The target is the bacterial protein-export chaperone SecB.

Target sequence: MAENEVQVALQRIYVKDVSFESPNPVDSFSQQWKPQINVEMQTKNRLVADSVYEVSLEMTITAKNNDKSAFVIEVEQAGIFTIKGLEGEQLNRLIGTFCLNILFPYLRETVDSLCLKGSFPPLVLAPINFDQLYDQRGQKEEGQ

Starting binder sequence: MRRRRRRRRDENENTIRVSATITLERDEDGRPVWREDEDVPYDGDPDDDGVDEAQVDLLEEMARAVLRSIARALARQMERNQ

A model of the two together, with the target as the first chain:
């Protein structure tokens, strides 16, 4: 008899795309650092072979200081995952939760590295407790 | 639809996009304060009919957690550098 089990394995992890721009460095370095920060996040996934998915997490960080752009960072962190034993909504949920939690620490390190290379203060991002975030989402039912 | 730097890279991708904004300022006493400006989440890519709302919610929470982490770090930095 064959047994069906859920199997998830990370096969490869890589930066798929990265950019850094510092359009007004003299202004940024000569003025008090009081930034306005925007973070945009995007996730993508696609089937690339039988049971093999490419999942990516992209973060774009835009910082303005005194109404001028200080830096723009874009990083797309990706991984190749083998996922067996899941279909439909359960598969999509795994990709959107477990896979992203694996990709995020790598994306975070790349963002901090780019900030330092641009001579900006590091954006020391605290670790994110994925399990806690997931629990809070499921329990946020209070009547707003 | 807000699409500043995002582009589809492959025609068969399933894509979910969210954004969140934080503004770090100083109050009247010079102390760092921040406000989370809530952008309307992009309600999915037209090519992604099977978008799970739980995935969108999780991604939004992740973005907000990241922003709050950045705000705390920068606020401490601003206090030192007055």
């Amino acid at each position: 008899m064959a047994e069906n089990e859920v199997q998830v394995a990370l096969q490869r992890i890589y930066v798929k795309d990265v950019s850094f721009e510092s359009p007004n460095p003299v202004d940024s370095f000569s003025q008090q650092w009081k930034p306005q920060i925007n973070v945009e996040m995007q996730t993508k996934n696609r089937l690339v072979a039988d049971s093999v998915y490419e999942v990516s997490l992209e973060m774009t960080i835009t910082a303005k200081n005194n109404d001028k752009s200080a830096f723009v960072i874009e990083v797309e962190q990706a991984g190749i995952f083998t996922i067996k034993g899941l279909e439909g909504e359960q598969l999509n949920r795994l990709i959107g939760t477990f896979c992203l939690n694996i990709l995020f620490p790598y994306l975070r390190e790349t963002v901090d590295s780019l900030c330092l290379k641009g001579s900006f203060p590091p954006l020391v991002l605290a670790p994110i407790n994925f399990d806690q975030l997931y629990d809070q989402r499921g329990q946020k039912e209070e009547g707003q | 639809m807000r699409r500043r730097r995002r582009r589809r890279r492959d025609e068969n991708e399933n894509t979910i996009r969210v954004s969140a904004t934080i503004t770090l300022e100083r109050d009247e006493d010079g102390r760092p304060v921040w406000r989370e400006d809530e952008d309307v989440p992009y309600d999915g890519d037209p090519d992604d009919d099977g978008v799970d709302e739980a995935q969108v919610d999780l991604l939004e929470e992740m973005a907000r957690a990241v922003l709050r982490s950045i705000a705390r770090a920068l606020a401490r930095q601003m206090e030192r550098n007055q």

All structures and binding effects described here are computed predictions, not laboratory measurements.

## Variant 1

Problem: The starting binder is the first running best. What happens when its loop residue Arg6 is mutated to Lys and its helix residue Leu59 to Lys?

Solution: The variant is far less likely to bind, by the model, and has no reliable pose. Arg6 only grazes target Gln42, whereas Leu59 rests against target Met41. Putting a charge against that nonpolar side chain is the likelier cause.

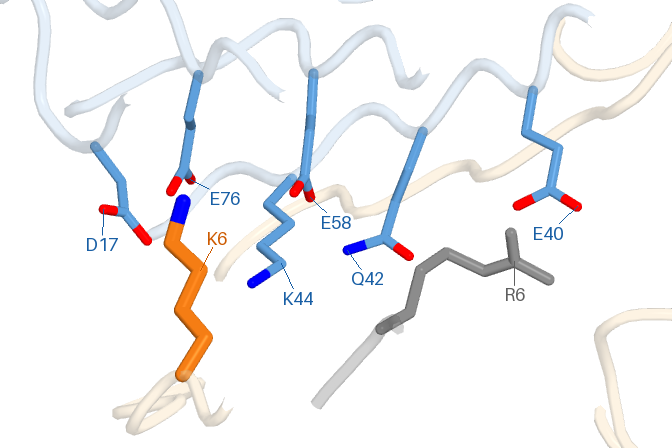
Arg6 to Lys, overlaid on the earlier pose near target Gln42 and Lys44, with the old side chain gray, the new one orange and target residues blue. Dashes in these pictures mark polar contacts in a single prediction; the discussion ignores those that don't recur across predictions.

## Variant 2

Problem: How does the binder fare with Val66 to Asp and Leu67 to Asp in the helix, plus Gln82 to Tyr at its tip?

Solution: These mutations are expected to hurt badly, and no dependable pose emerges. In the running best, Val66 meets target Met59 and Phe104, and Leu67 meets target Val39. Aspartates would probably be costly to bury on this greasy surface. Gln82 hardly reaches the target.

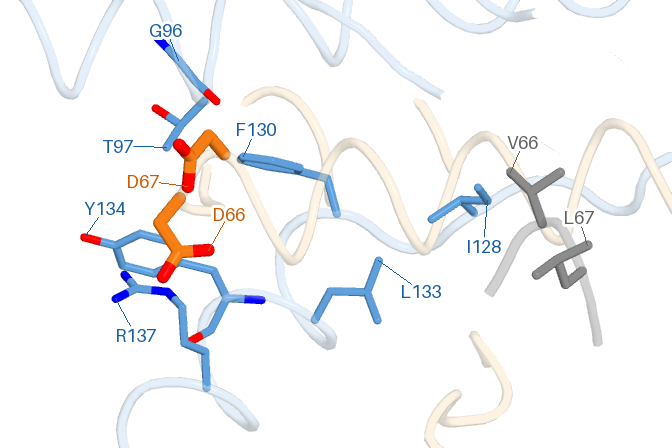
Val66 to Asp and Leu67 to Asp, overlaid on the earlier pose, with target Ile128, Phe130 and Leu133.

## Variant 3

Problem: What follows from Arg5 to Tyr in a loop, Val18 to Arg in the first strand and Gln77 to Met in the helix?

Solution: Predicted binding is about unchanged, so the running best stays. The pose shifts, and Arg18 loses valine's packing on target Met41 but keeps the backbone hydrogen bond, which may matter more. Met77 adds target Trp33 to the existing Pro121 contact, while position 5 makes no lasting contact.

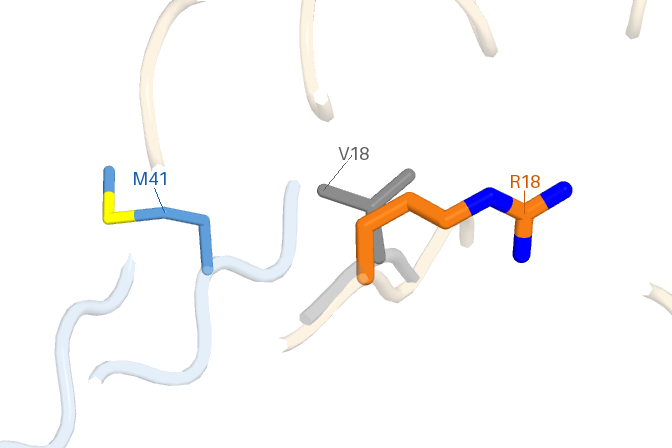
Val18 to Arg beside target Met41.

## Variant 4

Problem: Does the first strand accept Ile16 to Tyr and Thr21 to Ala?

Solution: It does, with binding about as likely by the model, though neither mutation is kept. As the pose shifts, position 16 moves its backbone bond and packing from target Thr43 to Asn45. Ala21 gives up threonine's hydrogen bond to target Asn38 and touches Glu40. The strand pairing seems able to adjust.

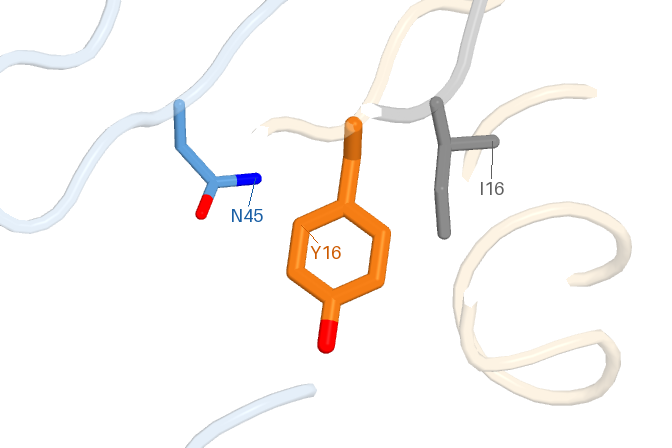
Ile16 to Tyr near target Asn45, with the old binder overlaid on the new pose.

## Variant 5

Problem: What is the effect of Asp10 to Phe and Gln82 to Lys, both in loops, with Leu67 to Asp in the helix?

Solution: Binding becomes far less likely, by the model, which cannot place the binder reliably. Asp10 and Gln82 have little or no target contact to lose. Suspicion falls on Asp67, shared with variant 2, which replaces nonpolar packing on target Val39 with a charge.

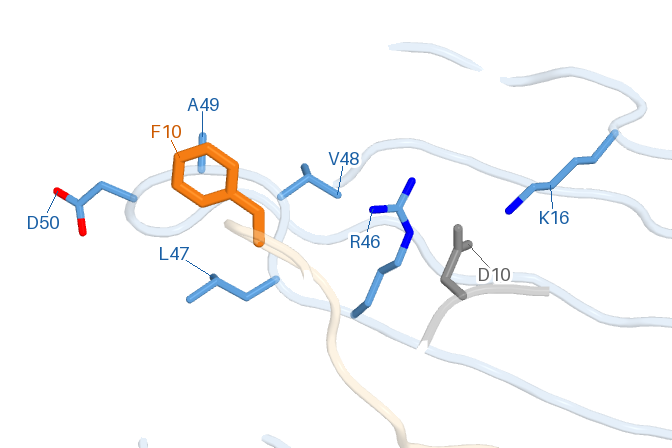
Asp10 to Phe, overlaid on the earlier pose near target Arg46 and Leu47.

## Variant 6

Problem: How do the helix mutations Leu58 to Glu, Val66 to Leu and Ser69 to Ala turn out?

Solution: Together they are expected to hurt severely, leaving the pose uncertain. Leu58 lies against target Thr97 and Phe130, where a negative charge may be unwelcome. Leu66 stays nonpolar but could fit differently against target Met59 and Phe104, and Ser69 only skims target Leu125 and Ala126. The blame cannot be divided.

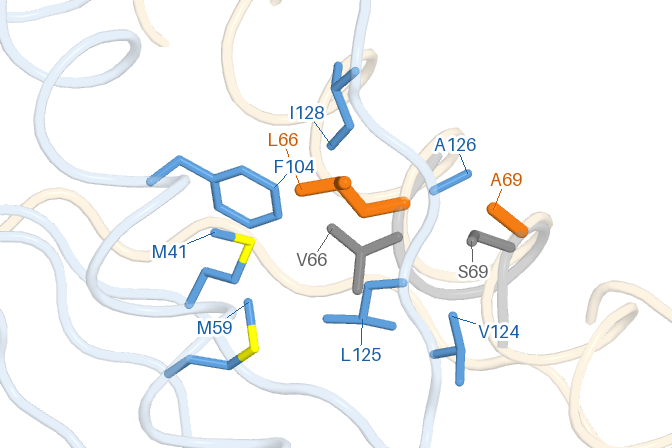
Val66 to Leu and Ser69 to Ala, overlaid on the earlier pose near target Met59, Phe104 and Leu125.

## Variant 7

Problem: What comes of Arg4 to Ala in a loop, Arg26 to Lys in the first strand and Leu67 to Met in the helix?

Solution: They are expected neither to help nor to hurt, and are dropped. Met67 preserves the packing on target Val39, which suggests that nonpolar character matters more here than exact shape. Lys26 loses arginine's contact with target Lys34, and position 4 has no steady partner.

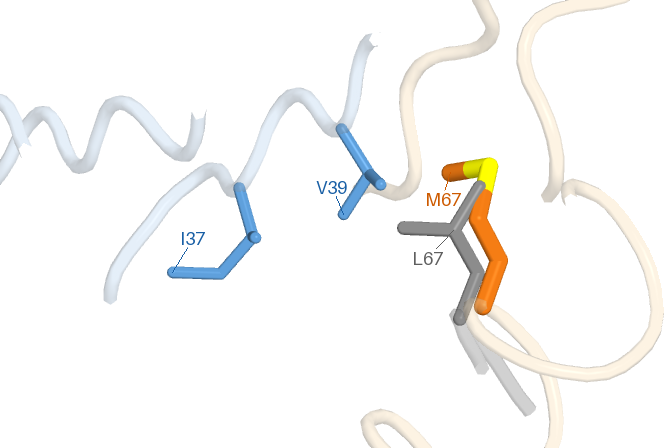
Leu67 to Met beside target Ile37 and Val39.

## Variant 8

Problem: What if the helix takes Glu61 to Ala, Ala63 to Arg and Ile70 to Leu?

Solution: The model rates this variant less likely to bind and finds no trustworthy pose. Ala63 sits against target Met41, where a long, charged arginine may not fit. Leu70 could also disturb isoleucine's packing on target Ile37, while Glu61 merely brushes target Leu133.

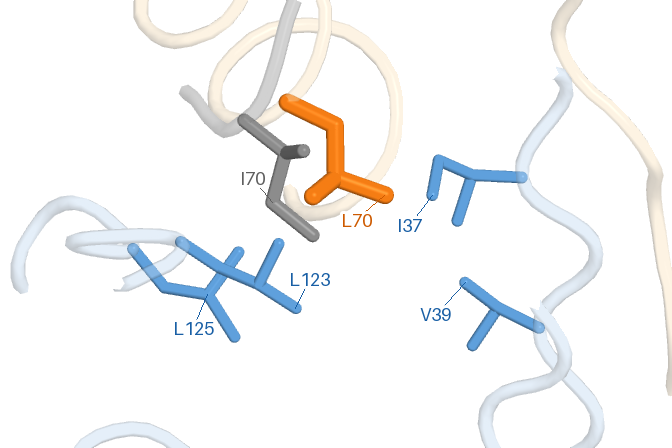
Ile70 to Leu near target Ile37, Val39 and Leu123.

## Variant 9

Problem: Do the loop mutations Thr15 to Glu and Asp39 to Thr make a difference?

Solution: Predicted binding hardly moves, and the running best stands. Thr15 touches target Gln42 and Lys44; Glu15 loses the former and forms a salt bridge with the latter. Water competes for exposed charges, which may explain the lack of gain. Position 39 has no stable target contact.

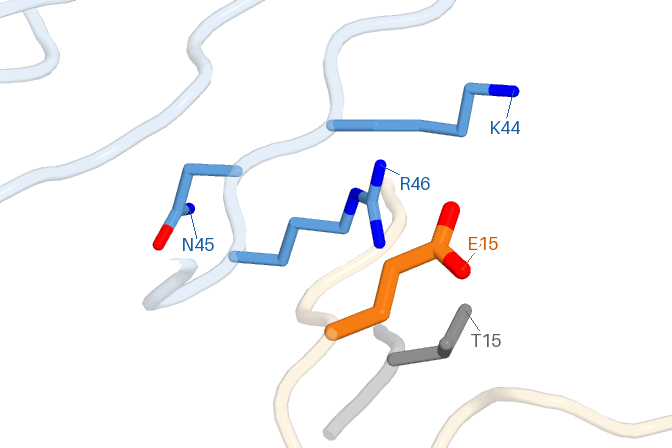
Thr15 to Glu near target Lys44, with the old binder overlaid on the new pose.

## Variant 10

Problem: How does Thr21 to Ser in the first strand fare alongside Met62 to Ser and Ser69 to Trp in the helix?

Solution: The combination is expected to hurt, and its pose is unresolved. Met62 packs against target Met41 and Phe130, so a small polar serine probably leaves a gap. Bulky Trp69 might also crowd target Leu125. Thr21 is a weaker suspect, since variant 4 tolerates losing its bond to target Asn38.

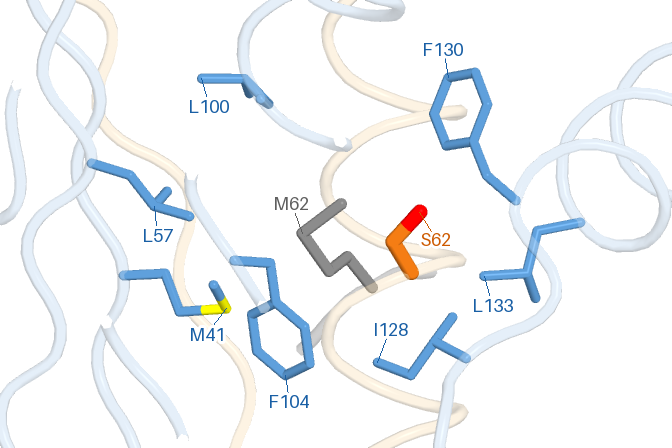
Met62 to Ser, overlaid on the earlier pose near target Met41, Phe104 and Phe130.

## Variant 11

Problem: What do Arg17 to Leu and Leu24 to Arg do in the first strand?

Solution: They make binding less likely, by the model, with no settled pose. Arg17 leans on target Gln42, and Leu24 lightly touches target Lys34, Pro35 and Gln36. Arg24 might be repelled by that lysine, but these modest contacts do not clearly explain the loss.

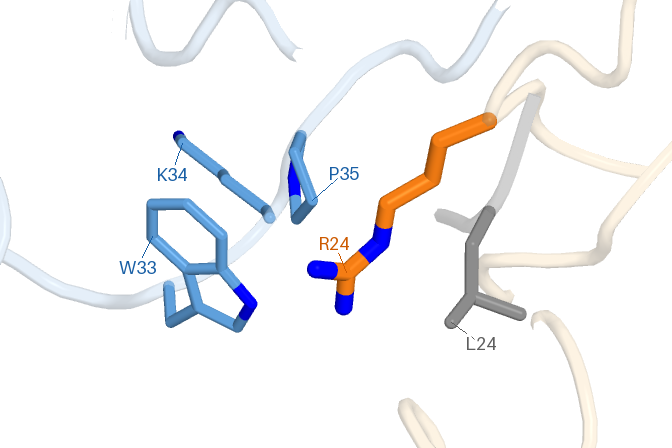
Leu24 to Arg near target Trp33, Lys34 and Pro35.

## Variant 12

Problem: What results from Ile16 to Leu and Val18 to Pro, also in the first strand?

Solution: This pair is expected to hurt, and the binder's placement becomes doubtful. Ile16 and Val18 form backbone hydrogen bonds with target Thr43 and Met41, respectively. Proline lacks the amide hydrogen and distorts strands, making it the probable cause, especially as Arg18 and Tyr16 are tolerated in earlier variants.

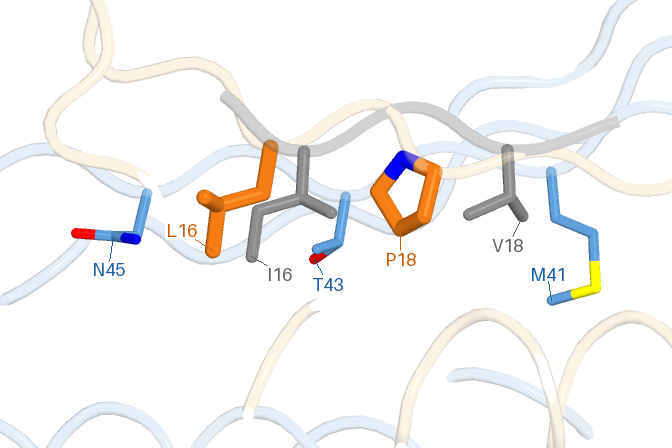
Ile16 to Leu and Val18 to Pro near target Met41, Thr43 and Asn45.

## Variant 13

Problem: Where does Arg17 to Asn in the first strand lead, with Met62 to Phe and Met78 to Ala in the helix?

Solution: By the model, binding is about as likely as for the running best, which is retained. Phe62 keeps target Met41 and Phe130 and adds Ile128 and Leu133, so this site seems to accept a large nonpolar ring. Asn17 still touches target Gln42, while Ala78 loses the contact with target Lys34.

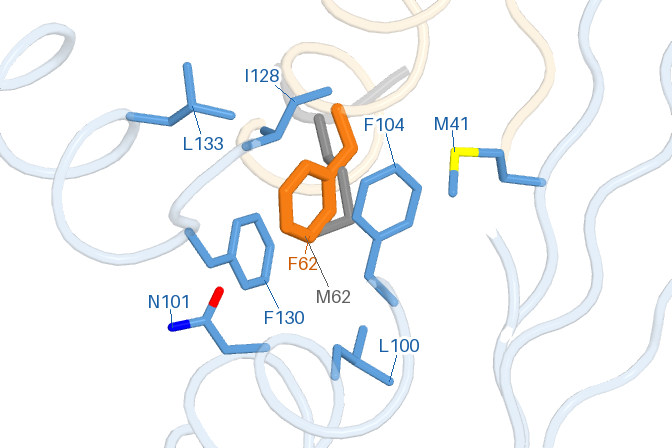
Met62 to Phe among target Met41, Ile128, Phe130 and Leu133.

## Variant 14

Problem: What about Arg6 to Met in a loop and Ile22 to Met in the first strand?

Solution: No real change in binding is predicted, and neither is carried forward. Despite a shifted pose, Met22 keeps the backbone bond to target Ile37, which needs no particular side chain. Met6 loses arginine's faint contact with target Gln42, supporting Lys59 as the trouble in variant 1.

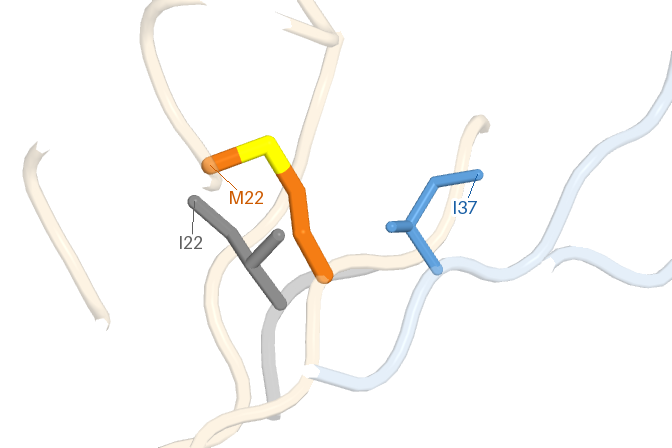
Ile22 to Met beside target Ile37.

## Variant 15

Problem: How does the binder respond to Asp10 to Ser and Asn12 to Phe in the loop before its first strand?

Solution: The variant is more likely to bind, by the model, and becomes the running best. Asn12 only grazes target Asn45 and Arg46. In the shifted pose, Phe12 bonds through its backbone to target Asn45 and packs against target Leu91, Asn92 and Ile95, while Ser10 just reaches target Arg46 and Leu47. The ring plausibly anchors the loop, though neither mutation is tested alone.

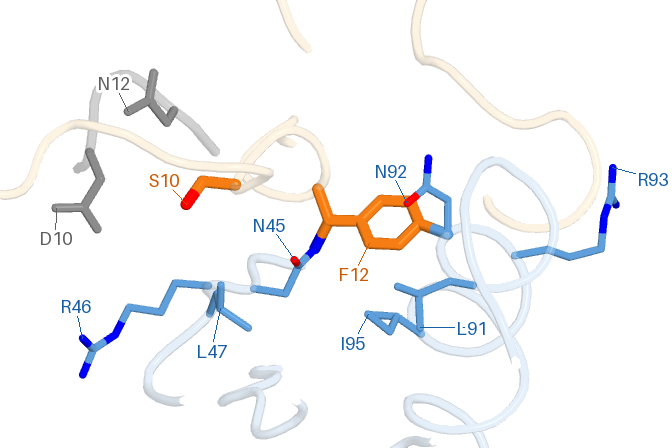
Asn12 to Phe and Asp10 to Ser near target Asn45, Leu91 and Ile95, with the old binder overlaid on the new pose.

## Variant 16

Problem: With Ser10 and Phe12 in place, what follows from Ile22 to Gly in the first strand, Glu38 to Pro in a loop and Val66 to Met in the helix?

Solution: These mutations are expected to help greatly, and all enter the running best. Val66 touches target Val39, Met59 and Phe104; Met66 keeps Val39 and Met59 and trades Phe104 for Arg108 and Val111. Its long, unbranched side chain may reach where valine and leucine cannot.

Gly22 loses packing on target Ile37 but retains the backbone bond, and Pro38 has no steady target contact. Binder Phe12 also gains packing on target Lys44 and Arg46. No mutation can claim the credit alone.

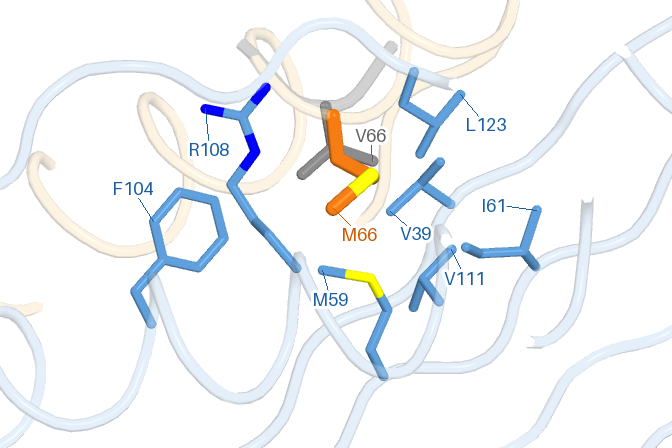
Val66 to Met among target Val39, Met59, Arg108 and Val111.

## Variant 17

Problem: What happens with Ser19 to Ala in the first strand and Met62 to Ile and Ala73 to Arg in the helix?

Solution: Binding is less likely than for the running best, by the model. Ile62 keeps target Met41 but exchanges Leu100, Asn101 and Phe104 for Ile128 and Phe130, perhaps because its shorter, branched shape fits less well. Arg73 moves from target Pro121 to Leu123, and Ala19 settles against target Glu40. Binder Phe12 also loses its packing on target Lys44, Asn45 and Arg46, which may contribute.

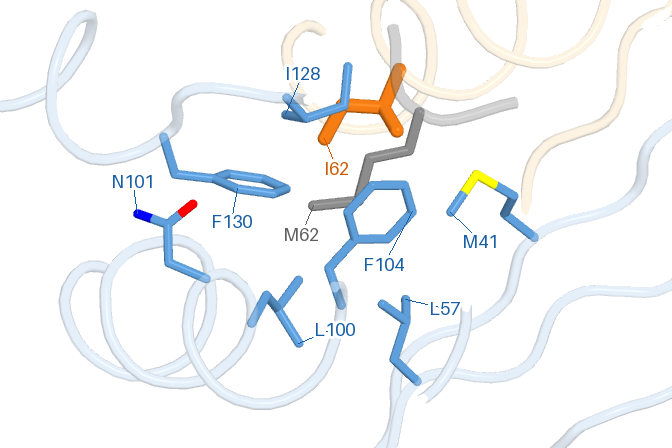
Met62 to Ile among target Met41, Leu100, Phe104 and Phe130.

## Variant 18

Problem: What is the effect of Thr15 to Ser in a loop and Leu58 to Gln in the helix?

Solution: Predicted binding stays level, and the running best is kept. Ser15 trades a slight contact with target Thr43 for a hydrogen bond to target Gln42. Gln58 still packs on target Thr97 and hydrogen bonds to Asn101, which leucine only rests against. This site seems to accept a neutral polar group.

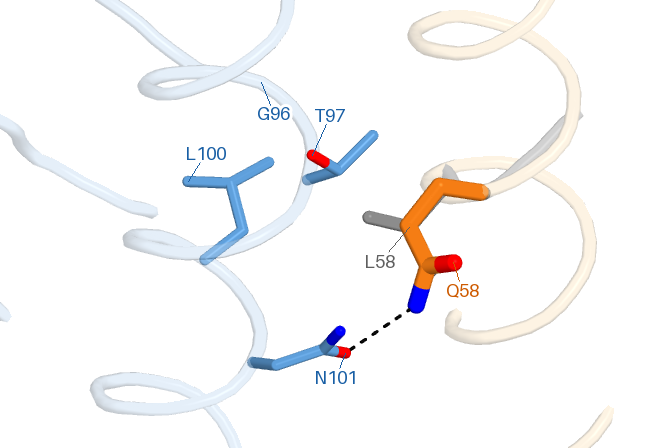
Leu58 to Gln near target Thr97 and Asn101.

## What SecB wants from a binder

The best design is variant 16, carrying Asp10 to Ser, Asn12 to Phe, Ile22 to Gly, Glu38 to Pro and Val66 to Met. By the model, it is far more likely to bind than the starting binder.

Final sequence: MRRRRRRRRSEFENTIRVSATGTLERDEDGRPVWREDPDVPYDGDPDDDGVDEAQVDLLEEMARAMLRSIARALARQMERNQ

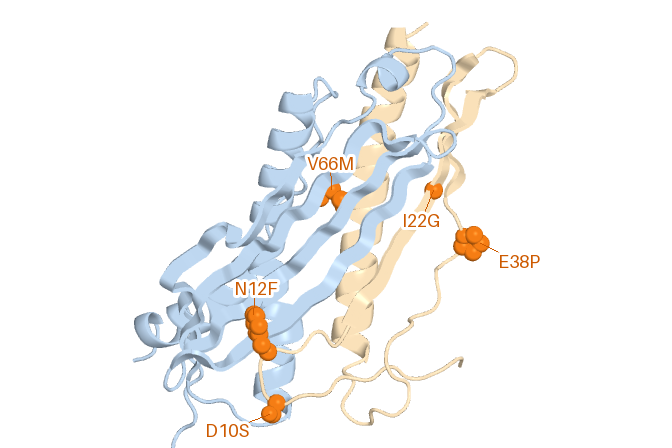
The final complex, with the target pale blue, the binder pale orange and side chains that differ from the start as orange spheres.

The predictions favor a strand paired with the target's backbone, joining binder positions 18, 20, 22 and 24 to target Met41, Val39, Ile37 and Pro35. Side chains at 18 and 22 can vary, but proline at 18 appears harmful. In the preceding loop, the favored designs have an aromatic ring at 12.

Alongside the strand, the predictions favor a nonpolar helix face: leucine at 59 and a small alanine at 63 against target Met41, methionine or phenylalanine at 62, methionine at 66 reaching target Val111, and leucine or methionine at 67 against target Val39. Binder Ile70 and Leu74 extend this face over target Ile37, and position 58 takes leucine or glutamine.

Since every variant combines mutations, the warnings are inferences: the predictions disfavor charges at binder positions 58, 59, 63, 66 and 67, and small or beta-branched side chains at 62.